# Swaps in an antibody Fv against a DHHA1 domain-containing protein

The starting design was an antibody Fv set against a helical face and adjoining strand of a DHHA1 domain-containing protein from a Flavobacteriales bacterium.

Target sequence, possibly a single domain: MNYGLSVKGVRLAAFFMERPDRVKISMRSKGLLPVDRFLSAHFDGGGHANAAGGQSTAPLPEVVARFMELLPSFIAAHPE

Starting design: VH: EVQLQQSGTVLARPGTSVKMSCKASGYTSDNYLVHWVKQRPGQGLEWIGSIVPVFGIANYKQKFKGKAKLTAVTSASTAYMEVNSLTNEDSAVYYCTRLDIGPPEEYWGQGTLVTVSA VL: DIQMTQTTSSLSASLGDRVTIGCRASQDISNLLNWYQQKPDGAVRLLIYYASNLHSGVPSRFSGSGSGTHFSLTISNLEQEDIGTYFCHQFYSYPPTFGSGTKLEIK

The predicted pose of the binder on its target:
């Protein structure tokens, strides 16, 4: 099962892909929002500042909720 | 000038249900998370659960699974919580909080007082 | 569940004082901790996010510090409007949990 998120004003997109053993996360951003740092800090991930991937073995509802909970503070700490 | 308005005080009898609402004004974003928090008189704050309205995905603290039901109507910018099988232990103020992603902001509703008495 | 402990349940201080409120986590939560103020009328607002960042619109006399398991909120130059109850809150793991609160009264 796949879920997509597009955030106006921040120029950020995320995609959640449910797999048998984990949830995969893909993020893209524009400007000075280093999504690779967000994913490496919280979702066992990495990549480039504007295009990165991550993952979690938690159930999809928990992964999505954690993502939504953590992201606003990260965005606020990177105001560009 | 963004505000969360929660529904009014509820006086309820044991064994009934209550459905309360949390409406955001001044918003155009669909990308947010809503938490629900319980505070019994003279007590601290207890997390009940959360919902991501755009996906319709809810998570609950274990003790509230089957006790609370979280829903949302994204087009109305309104989240709901229904608490069933009310007892005196459910008498509390219930807060909703909204965590927006873009722009990143956190808002709290004014609380809904629920009093359960025979 | 991660237990958040605020050892001091109430505090009485004078206008202009500097007060410090502590919070302890039962395990390492990095800096994933917020501080909230609940006014006597029940209104709640975010003060500090990520342990040390001041939320917009919050007076600069509020500050937060700590990481790992030990955190503190400091209010300098205490004002009448600062009365209320202060809660720490971890969102490192589910379920997110709150401290029991520290009630601040003005002498």
């Amino acid at each position: 099962m796949n879920y997509g998120l597009s955030v106006k004003g921040v120029r950020l997109a995320a995609f959640f892909m449910e797999r048998p053993d984990r949830v995969k996360i893909s993020m893209r951003s524009k400007g000075l929002l280093p999504v690779d740092r967000f994913l490496s800090a919280h979702f066992d991930g990495g990549g480039h500042a504007n295009a990165a991937g991550g993952q979690s073995t938690a159930p999809l509802p928990e992964v999505v909720a954690r993502f939504m909970e953590l992201l606003p503070s990260f965005i606020a700490a990177h105001p560009e | 000038e963004v505000q969360l308005q929660q529904s009014g005080t509820v006086l309820a009898r044991p064994g009934t249900s209550v459905k309360m609402s949390c409406k955001a004004s001044g918003y155009t974003s669909d990308n947010y998370l809503v938490h629900w928090v319980k505070q019994r008189p003279g007590q601290g704050l207890e997390w009940i659960g959360s919902i991501v309205p755009v996906f319709g995905i809810a998570n609950y603290k274990q003790k509230f699974k089957g006790k609370a039901k979280l829903t949302a109507v994204t087009s109305a910018s309104t989240a709901y919580m229904e608490v069933n099988s009310l007892t005196n232990e459910d008498s509390a103020v219930y807060y909703c909080t909204r965590l927006d992603i873009g722009p990143p902001e956190e808002y709290w509703g004014q609380g809904t007082l629920v009093t359960v008495s025979a | 569940d991660i237990q958040m402990t605020q050892t001091t349940s109430s505090l009485s201080a004078s206008l202009g004082d500097r007060v410090t409120i502590g919070c302890r986590a039962s395990q390492d939560i990095s800096n994933l901790l917020n501080w909230y103020q609940q006014k006597p009328d029940g209104a709640v607002r975010l003060l500090i996010y990520y342990a040390s960042n001041l939320h917009s619109g919050v007076p600069s006399r509020f500050s937060g510090s700590g990481s790992g398991t030990h955190f503190s909120l400091t209010i300098s130059n205490l004002e009448q409007e600062d009365i209320g109850t202060y809660f720490c809150h971890q969102f490192y793991s589910y379920p997110p949990t709150f401290g029991s609160g520290t009630k601040l009264e003005i002498k």

All structures and binding effects here were computed, and only experiments could confirm them. HC and LC mark the binder's heavy and light chains, each numbered sequentially rather than by an antibody scheme.

HC Phe55 lay against target Tyr3, Gly4, Leu5, Phe16 and Val64. HC Leu33, Val52, Leu99 and Ile101 covered the helical stretch from target Val64 to Pro72. The LC met target Glu62, Arg66, Glu69, Leu70 and Ser73. This design was the first reference, meaning the best so far, on which a trial was built and against which it was judged.

## Trial 1: HC V54K and LC Y92N

With HC V54K and LC Y92N, the design ranked higher. HC Val54 had made no lasting contact, whereas the longer lysine brushed target Gly4, Leu5 and Ser6. LC Asn92 kept the hydrogen bond to target Arg66, which used the binder's backbone and needed no aromatic ring. These small differences did not clearly explain the gain. Both swaps entered the reference.

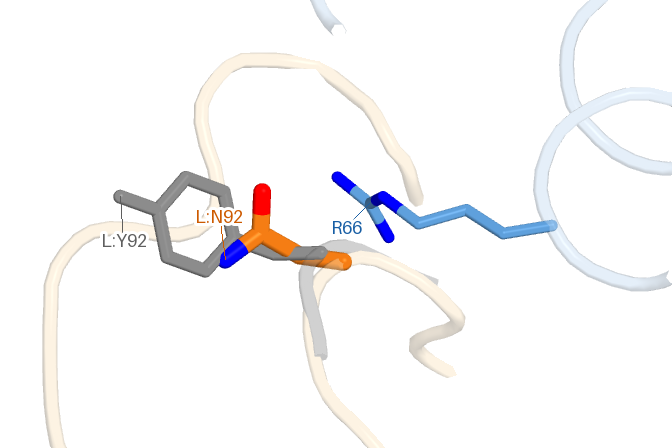
LC Y92N beside target Arg66, with the old side chain gray, the new one orange and the target blue. These views use one predicted model apiece and draw its polar contacts as dashes; the text counts only contacts that most of the models share.

## Trial 2: LC Y50S and LC F91W

LC Y50S with LC F91W left the ranking essentially unchanged. LC Tyr50 had hydrogen-bonded to the backbone of target Glu69 and Leu70 and rested against Ser73; serine instead hydrogen-bonded to Ser73. LC Trp91 kept phenylalanine's contacts with target Arg66 and Leu70 and also reached Glu69. Gains and losses may have cancelled, and neither swap was kept.

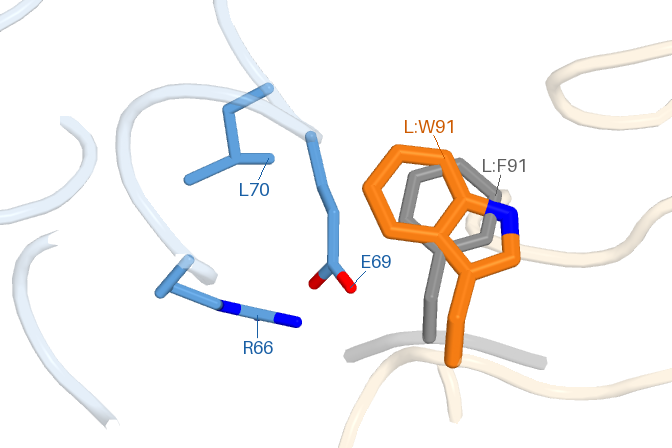
LC F91W with target Arg66, Glu69 and Leu70.

## Trial 3: HC H35N and HC F55Y

The calculation disfavored HC H35N with HC F55Y. HC His35 had hydrogen-bonded to target Glu69, which the shorter asparagine only grazed. HC Tyr55 stayed on target Tyr3 and bonded to the Gly4 backbone, but lost Leu5 and Val64. Either loss could have been responsible, and the reference stood.

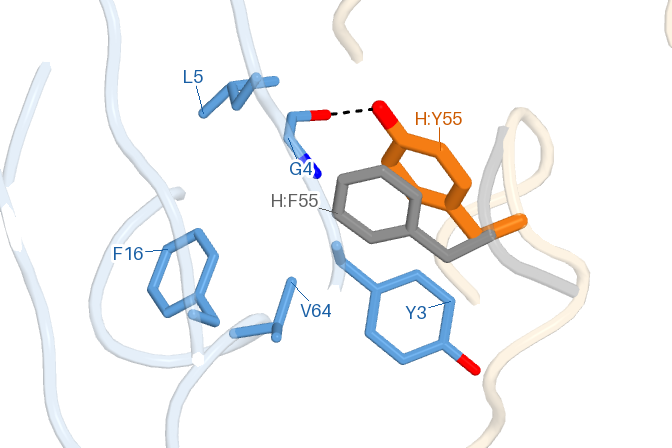
HC F55Y with target Tyr3, Gly4, Leu5, Phe16 and Val64.

## Trial 4: HC D100Y and LC S93T

HC D100Y and LC S93T together ranked far lower and were dropped. HC Asp100 had only skimmed target Pro72, as had LC Ser93 target Arg66, yet the variant could not be placed reliably. Those faint contacts did not explain the result; the bulky tyrosine might have disturbed the shape of CDR-H3.

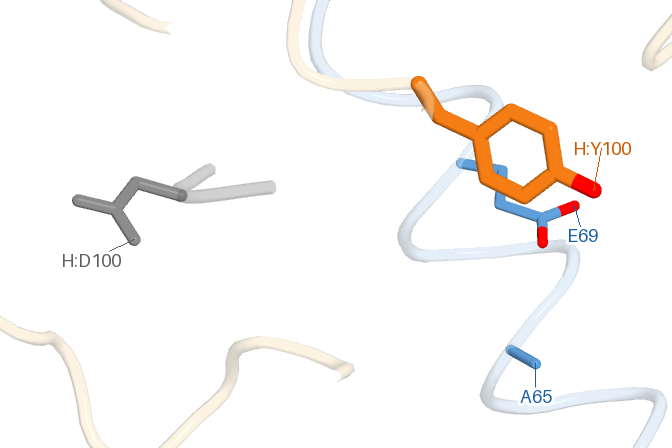
HC D100Y laid onto the earlier pose, near target Ala65 and Glu69.

## Trial 5: HC L33D and HC S50K

HC L33D plus HC S50K was predicted to destabilize the complex severely. HC Leu33 had rested on target Ala65, Met68 and Glu69, with HC Ser50 just reaching Ala65. No dependable binding mode emerged afterward. Burying charges against this helix was probably costly, especially an aspartate near target Glu69. Both swaps were discarded.

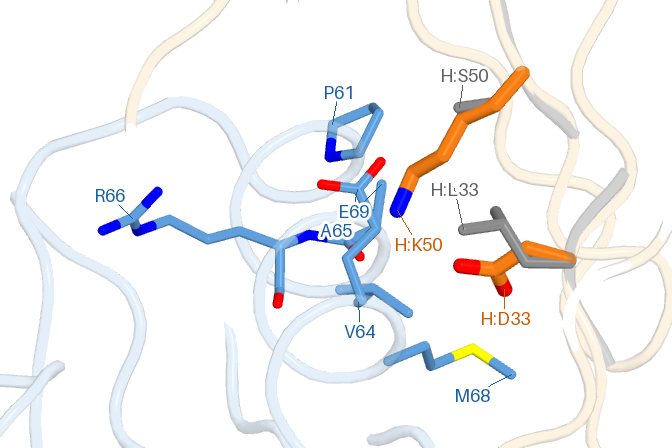
HC L33D and S50K laid onto the earlier pose, near target Ala65, Met68 and Glu69.

## Trial 6: HC L33V and LC Y94W

The modelled interaction got much weaker with HC L33V and LC Y94W, and the Fv sat differently. HC Val33 met target Glu62 instead of Ala65, Met68 and Glu69. LC Tyr94 had contacted target Glu62 and Glu69, whereas tryptophan lay along Thr57, Ala58 and Pro59. The shorter valine, the larger ring or both may have unsettled the original fit. The reference was retained.

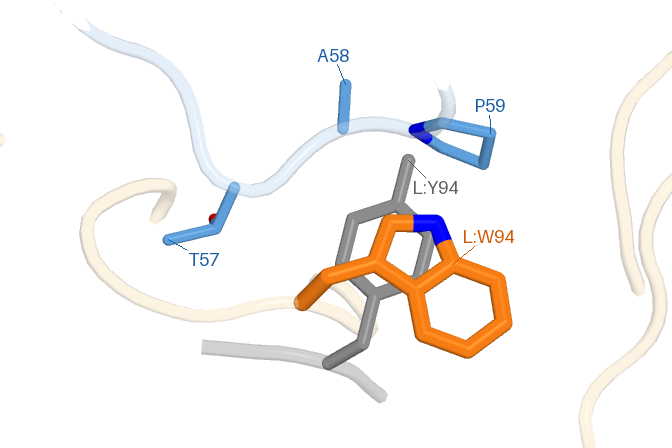
LC Y94W with target Thr57, Ala58 and Pro59, the old binder laid onto the new pose.

## Trial 7: HC G102E

HC G102E alone was predicted to boost binding. Glycine had hardly reached target Val7 and Lys8; glutamate lay against Val7 and Gly9 and hydrogen-bonded to the Gly9 backbone. Backbone NH groups at the start of a helix are good partners for a carboxylate, which plausibly explained the gain. Elsewhere, HC Ile57 and Asn59 gained contacts with target Pro61, and HC Ile101 with Leu71, while HC Leu99 left target Pro72 and LC Tyr94 lost its bond to Glu69. The swap was carried forward.

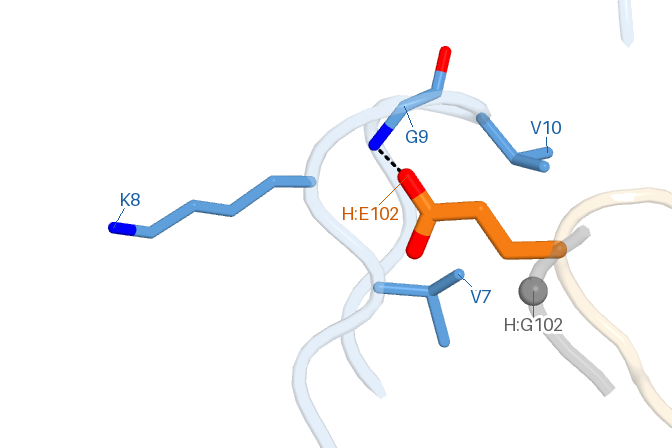
HC G102E with target Val7, Lys8, Gly9 and Val10.

## Trial 8: HC L33I and LC Y94F

The calculation favored HC L33I with LC Y94F. HC Ile33 kept target Met68 and exchanged Glu69 for Ala65, a nonpolar partner suited to its side chain. LC Phe94 still lay against target Glu62 without the hydroxyl, and HC Leu99 regained target Pro72. Neither swap could be credited separately, and both joined the reference.

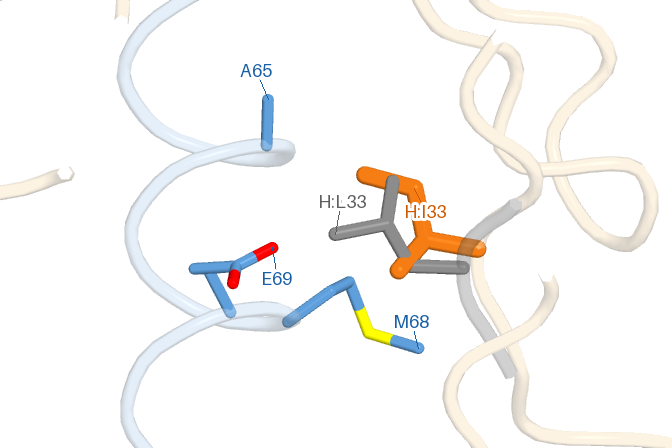
HC L33I with target Ala65, Met68 and Glu69.

## Trial 9: HC S50V and HC F55G

HC S50V with HC F55G was predicted to diminish binding sharply. HC Val50, like serine, only grazed target Ala65. HC Gly55 lost all the ring's packing against target Tyr3, Gly4, Leu5, Phe16 and Val64. That loss seemed the likelier cause, and a new backbone hydrogen bond from HC Lys54 to target Tyr3 did not rescue the design. Neither swap was kept.

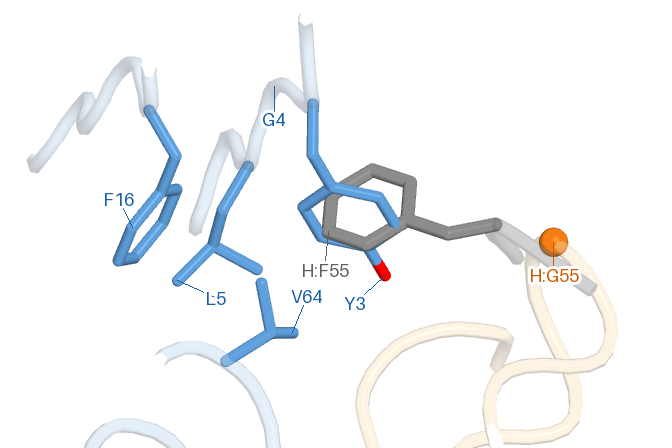
HC F55G with target Tyr3, Gly4, Leu5, Phe16 and Val64.

## Trial 10: HC I33K and LC Y49R

The design carrying HC I33K and LC Y49R ranked far lower. HC Ile33 had covered target Ala65 and Met68, and the framework residue LC Tyr49 had covered target Ser73 and Ala76. The variant's placement was too uncertain to read. As in trial 5, a charge at HC position 33 was a suspect, though again not isolated. The reference stood.

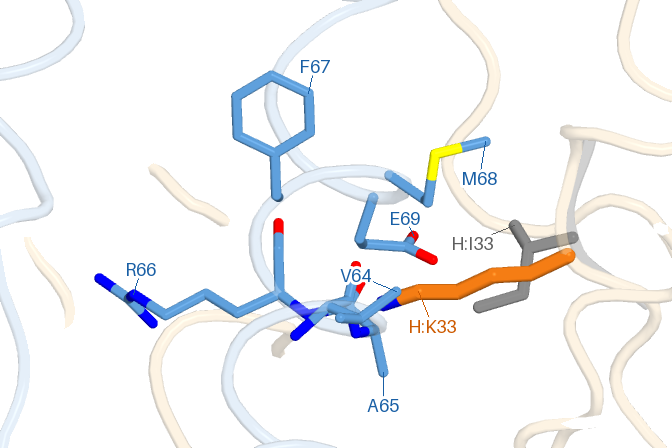
HC I33K laid onto the earlier pose, near target Val64 through Glu69.

## Trial 11: HC E102G and LC F94Y

The reversions HC E102G and LC F94Y were strongly disfavored by the calculation. The Fv shifted: HC Gly102 lost glutamate's hold on target Val7, Gly9 and Val10 and merely brushed Arg66, while LC Tyr94 bonded to target Thr57 and Glu62 and lay along Ala58 and Pro59. Losing the glutamate probably mattered, but both restored residues had suited the original pose earlier, so the shift was not fully explained. Both reversions were rejected.

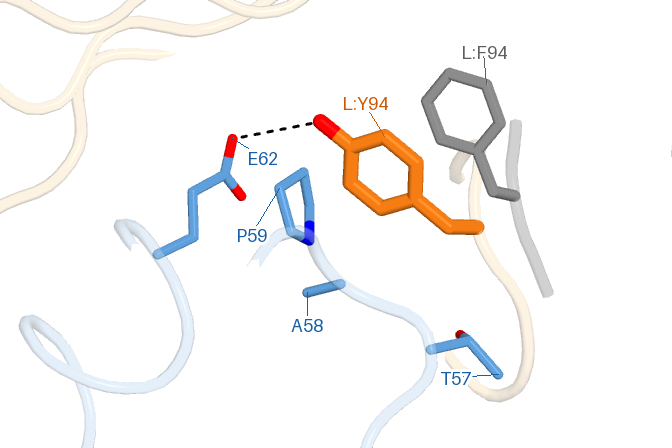
LC F94Y with target Thr57, Ala58, Pro59 and Glu62, the old binder laid onto the new pose.

## Trial 12: HC L99G

HC L99G made the modelled interaction much weaker and was dropped. Leucine had spanned target Glu69 and Pro72, while glycine made no persistent contact. Removing the side chain probably left a gap and may also have loosened CDR-H3.

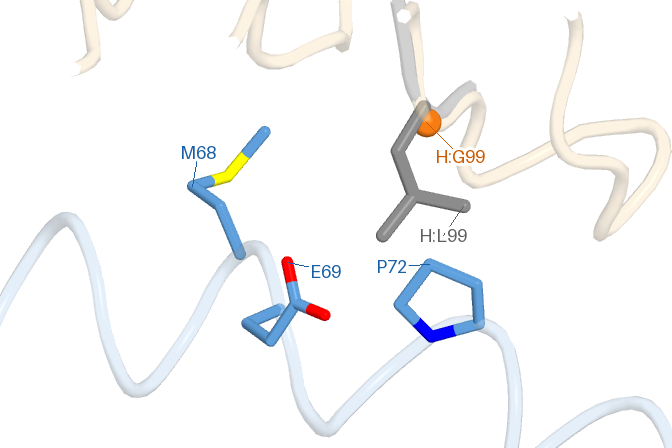
HC L99G with target Met68, Glu69 and Pro72.

## Trial 13: HC L99V

HC L99V ranked lower than the reference. Valine held target Pro72 but lost Glu69, while LC Tyr50 picked up target Leu70. The penalty was milder than with glycine, suggesting that nonpolar bulk helped and that leucine's extra reach mattered. Leucine stayed.

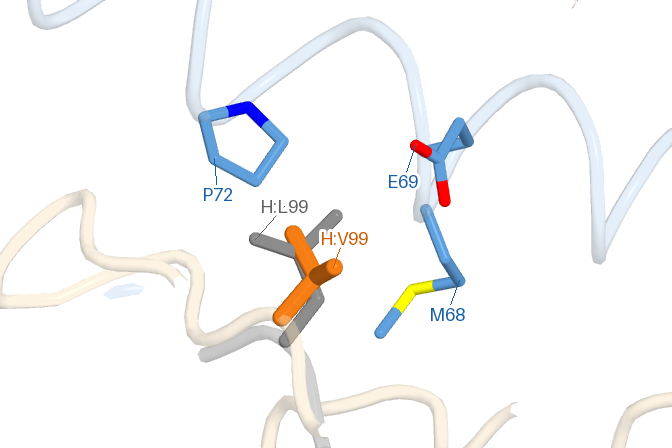
HC L99V with target Met68, Glu69 and Pro72.

## Trial 14: LC Y50H and LC P96R

LC Y50H with LC P96R was predicted to stabilize the complex. LC His50 replaced tyrosine's packing against target Ser73 with a hydrogen bond. LC Pro96 had lacked a stable contact, whereas arginine formed a salt bridge with target Glu69, against which HC His35 now also packed. Meanwhile LC Leu32 lost target His42 and Leu70, and LC Tyr49 lost target Ala76. Pairing the acidic side chain was a plausible source of the gain, although the swaps were not tested apart. Both entered the reference.

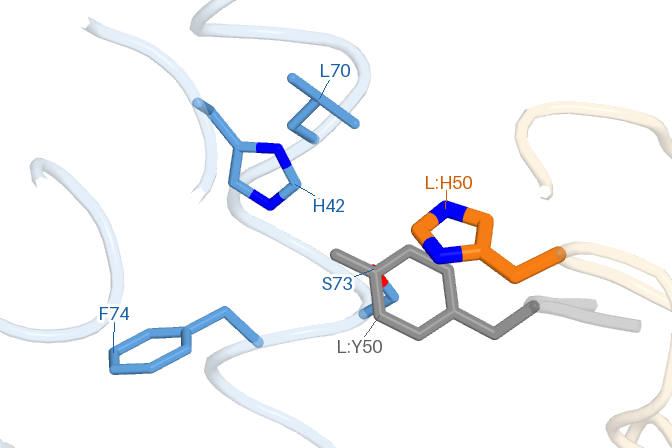
LC Y50H with target His42, Leu70, Ser73 and Phe74.

## Trial 15: HC F55H

HC F55H was predicted to diminish binding greatly. Histidine kept target Tyr3 and bonded to the Gly4 backbone but gave up Leu5, Phe16 and Val64. Nearby HC Val52, Lys54 and Asn59 also lost contacts. As with tyrosine, a hydrogen bond from a more polar ring appeared a poor trade for hydrophobic packing. Phenylalanine stayed.

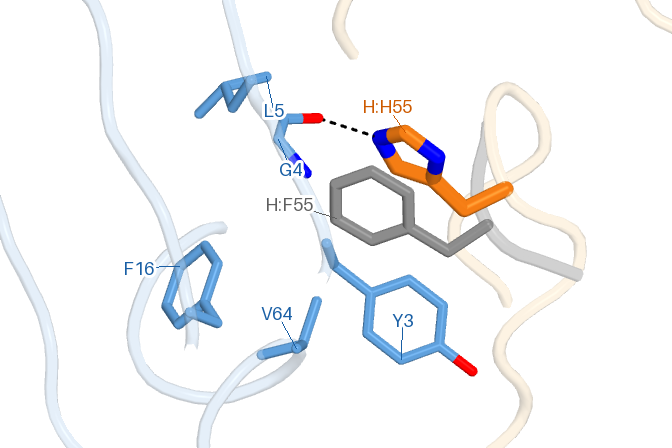
HC F55H with target Tyr3, Gly4, Leu5, Phe16 and Val64.

## The final design

The best design was the reference from trial 14, carrying HC L33I, V54K and G102E with LC Y50H, Y92N, Y94F and P96R. It ranked far higher than the start, and its interface was predicted with confidence.

Final design: VH: EVQLQQSGTVLARPGTSVKMSCKASGYTSDNYIVHWVKQRPGQGLEWIGSIVPKFGIANYKQKFKGKAKLTAVTSASTAYMEVNSLTNEDSAVYYCTRLDIEPPEEYWGQGTLVTVSA VL: DIQMTQTTSSLSASLGDRVTIGCRASQDISNLLNWYQQKPDGAVRLLIYHASNLHSGVPSRFSGSGSGTHFSLTISNLEQEDIGTYFCHQFNSFPRTFGSGTKLEIK

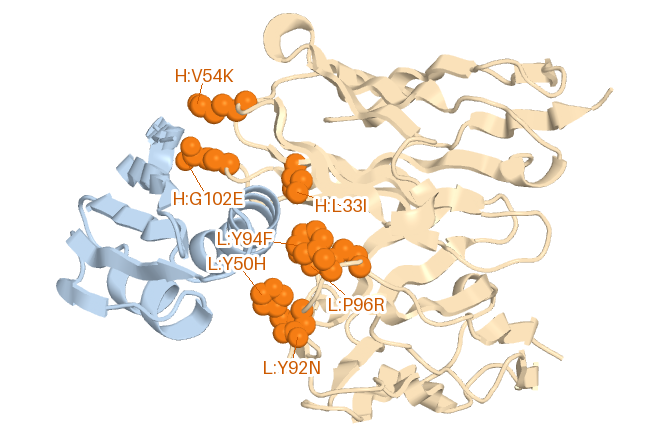
The whole final complex, with the target pale blue, the binder pale orange and side chains that differ from the start as orange spheres.

## What this target wanted from a binder

The predictions favored a nonpolar core on the HC. The clearest preferences were phenylalanine at HC 55, against target Leu5, Phe16 and Val64, and leucine at HC 99, across target Glu69 and Pro72. Isoleucine or leucine at HC 33 suited target Ala65 and Met68, though that evidence came from paired swaps.

Around this core, they favored polar side chains with specific partners, most clearly HC Glu102 at the backbone of target Gly9 and Val10. With less certain individual roles, HC His35 and LC Arg96 engaged target Glu69, LC His50 bonded to target Ser73, and LC Phe94 supplied a ring against target Glu62.

The predictions argued against shrinking HC 99 and against removing the ring at HC 55 or making it more polar. Charges at HC 33 or 50, arginine at LC 49, tyrosine at HC 100 and tryptophan at LC 94 also looked risky, each having appeared only in a pair that lost or changed the modelled pose.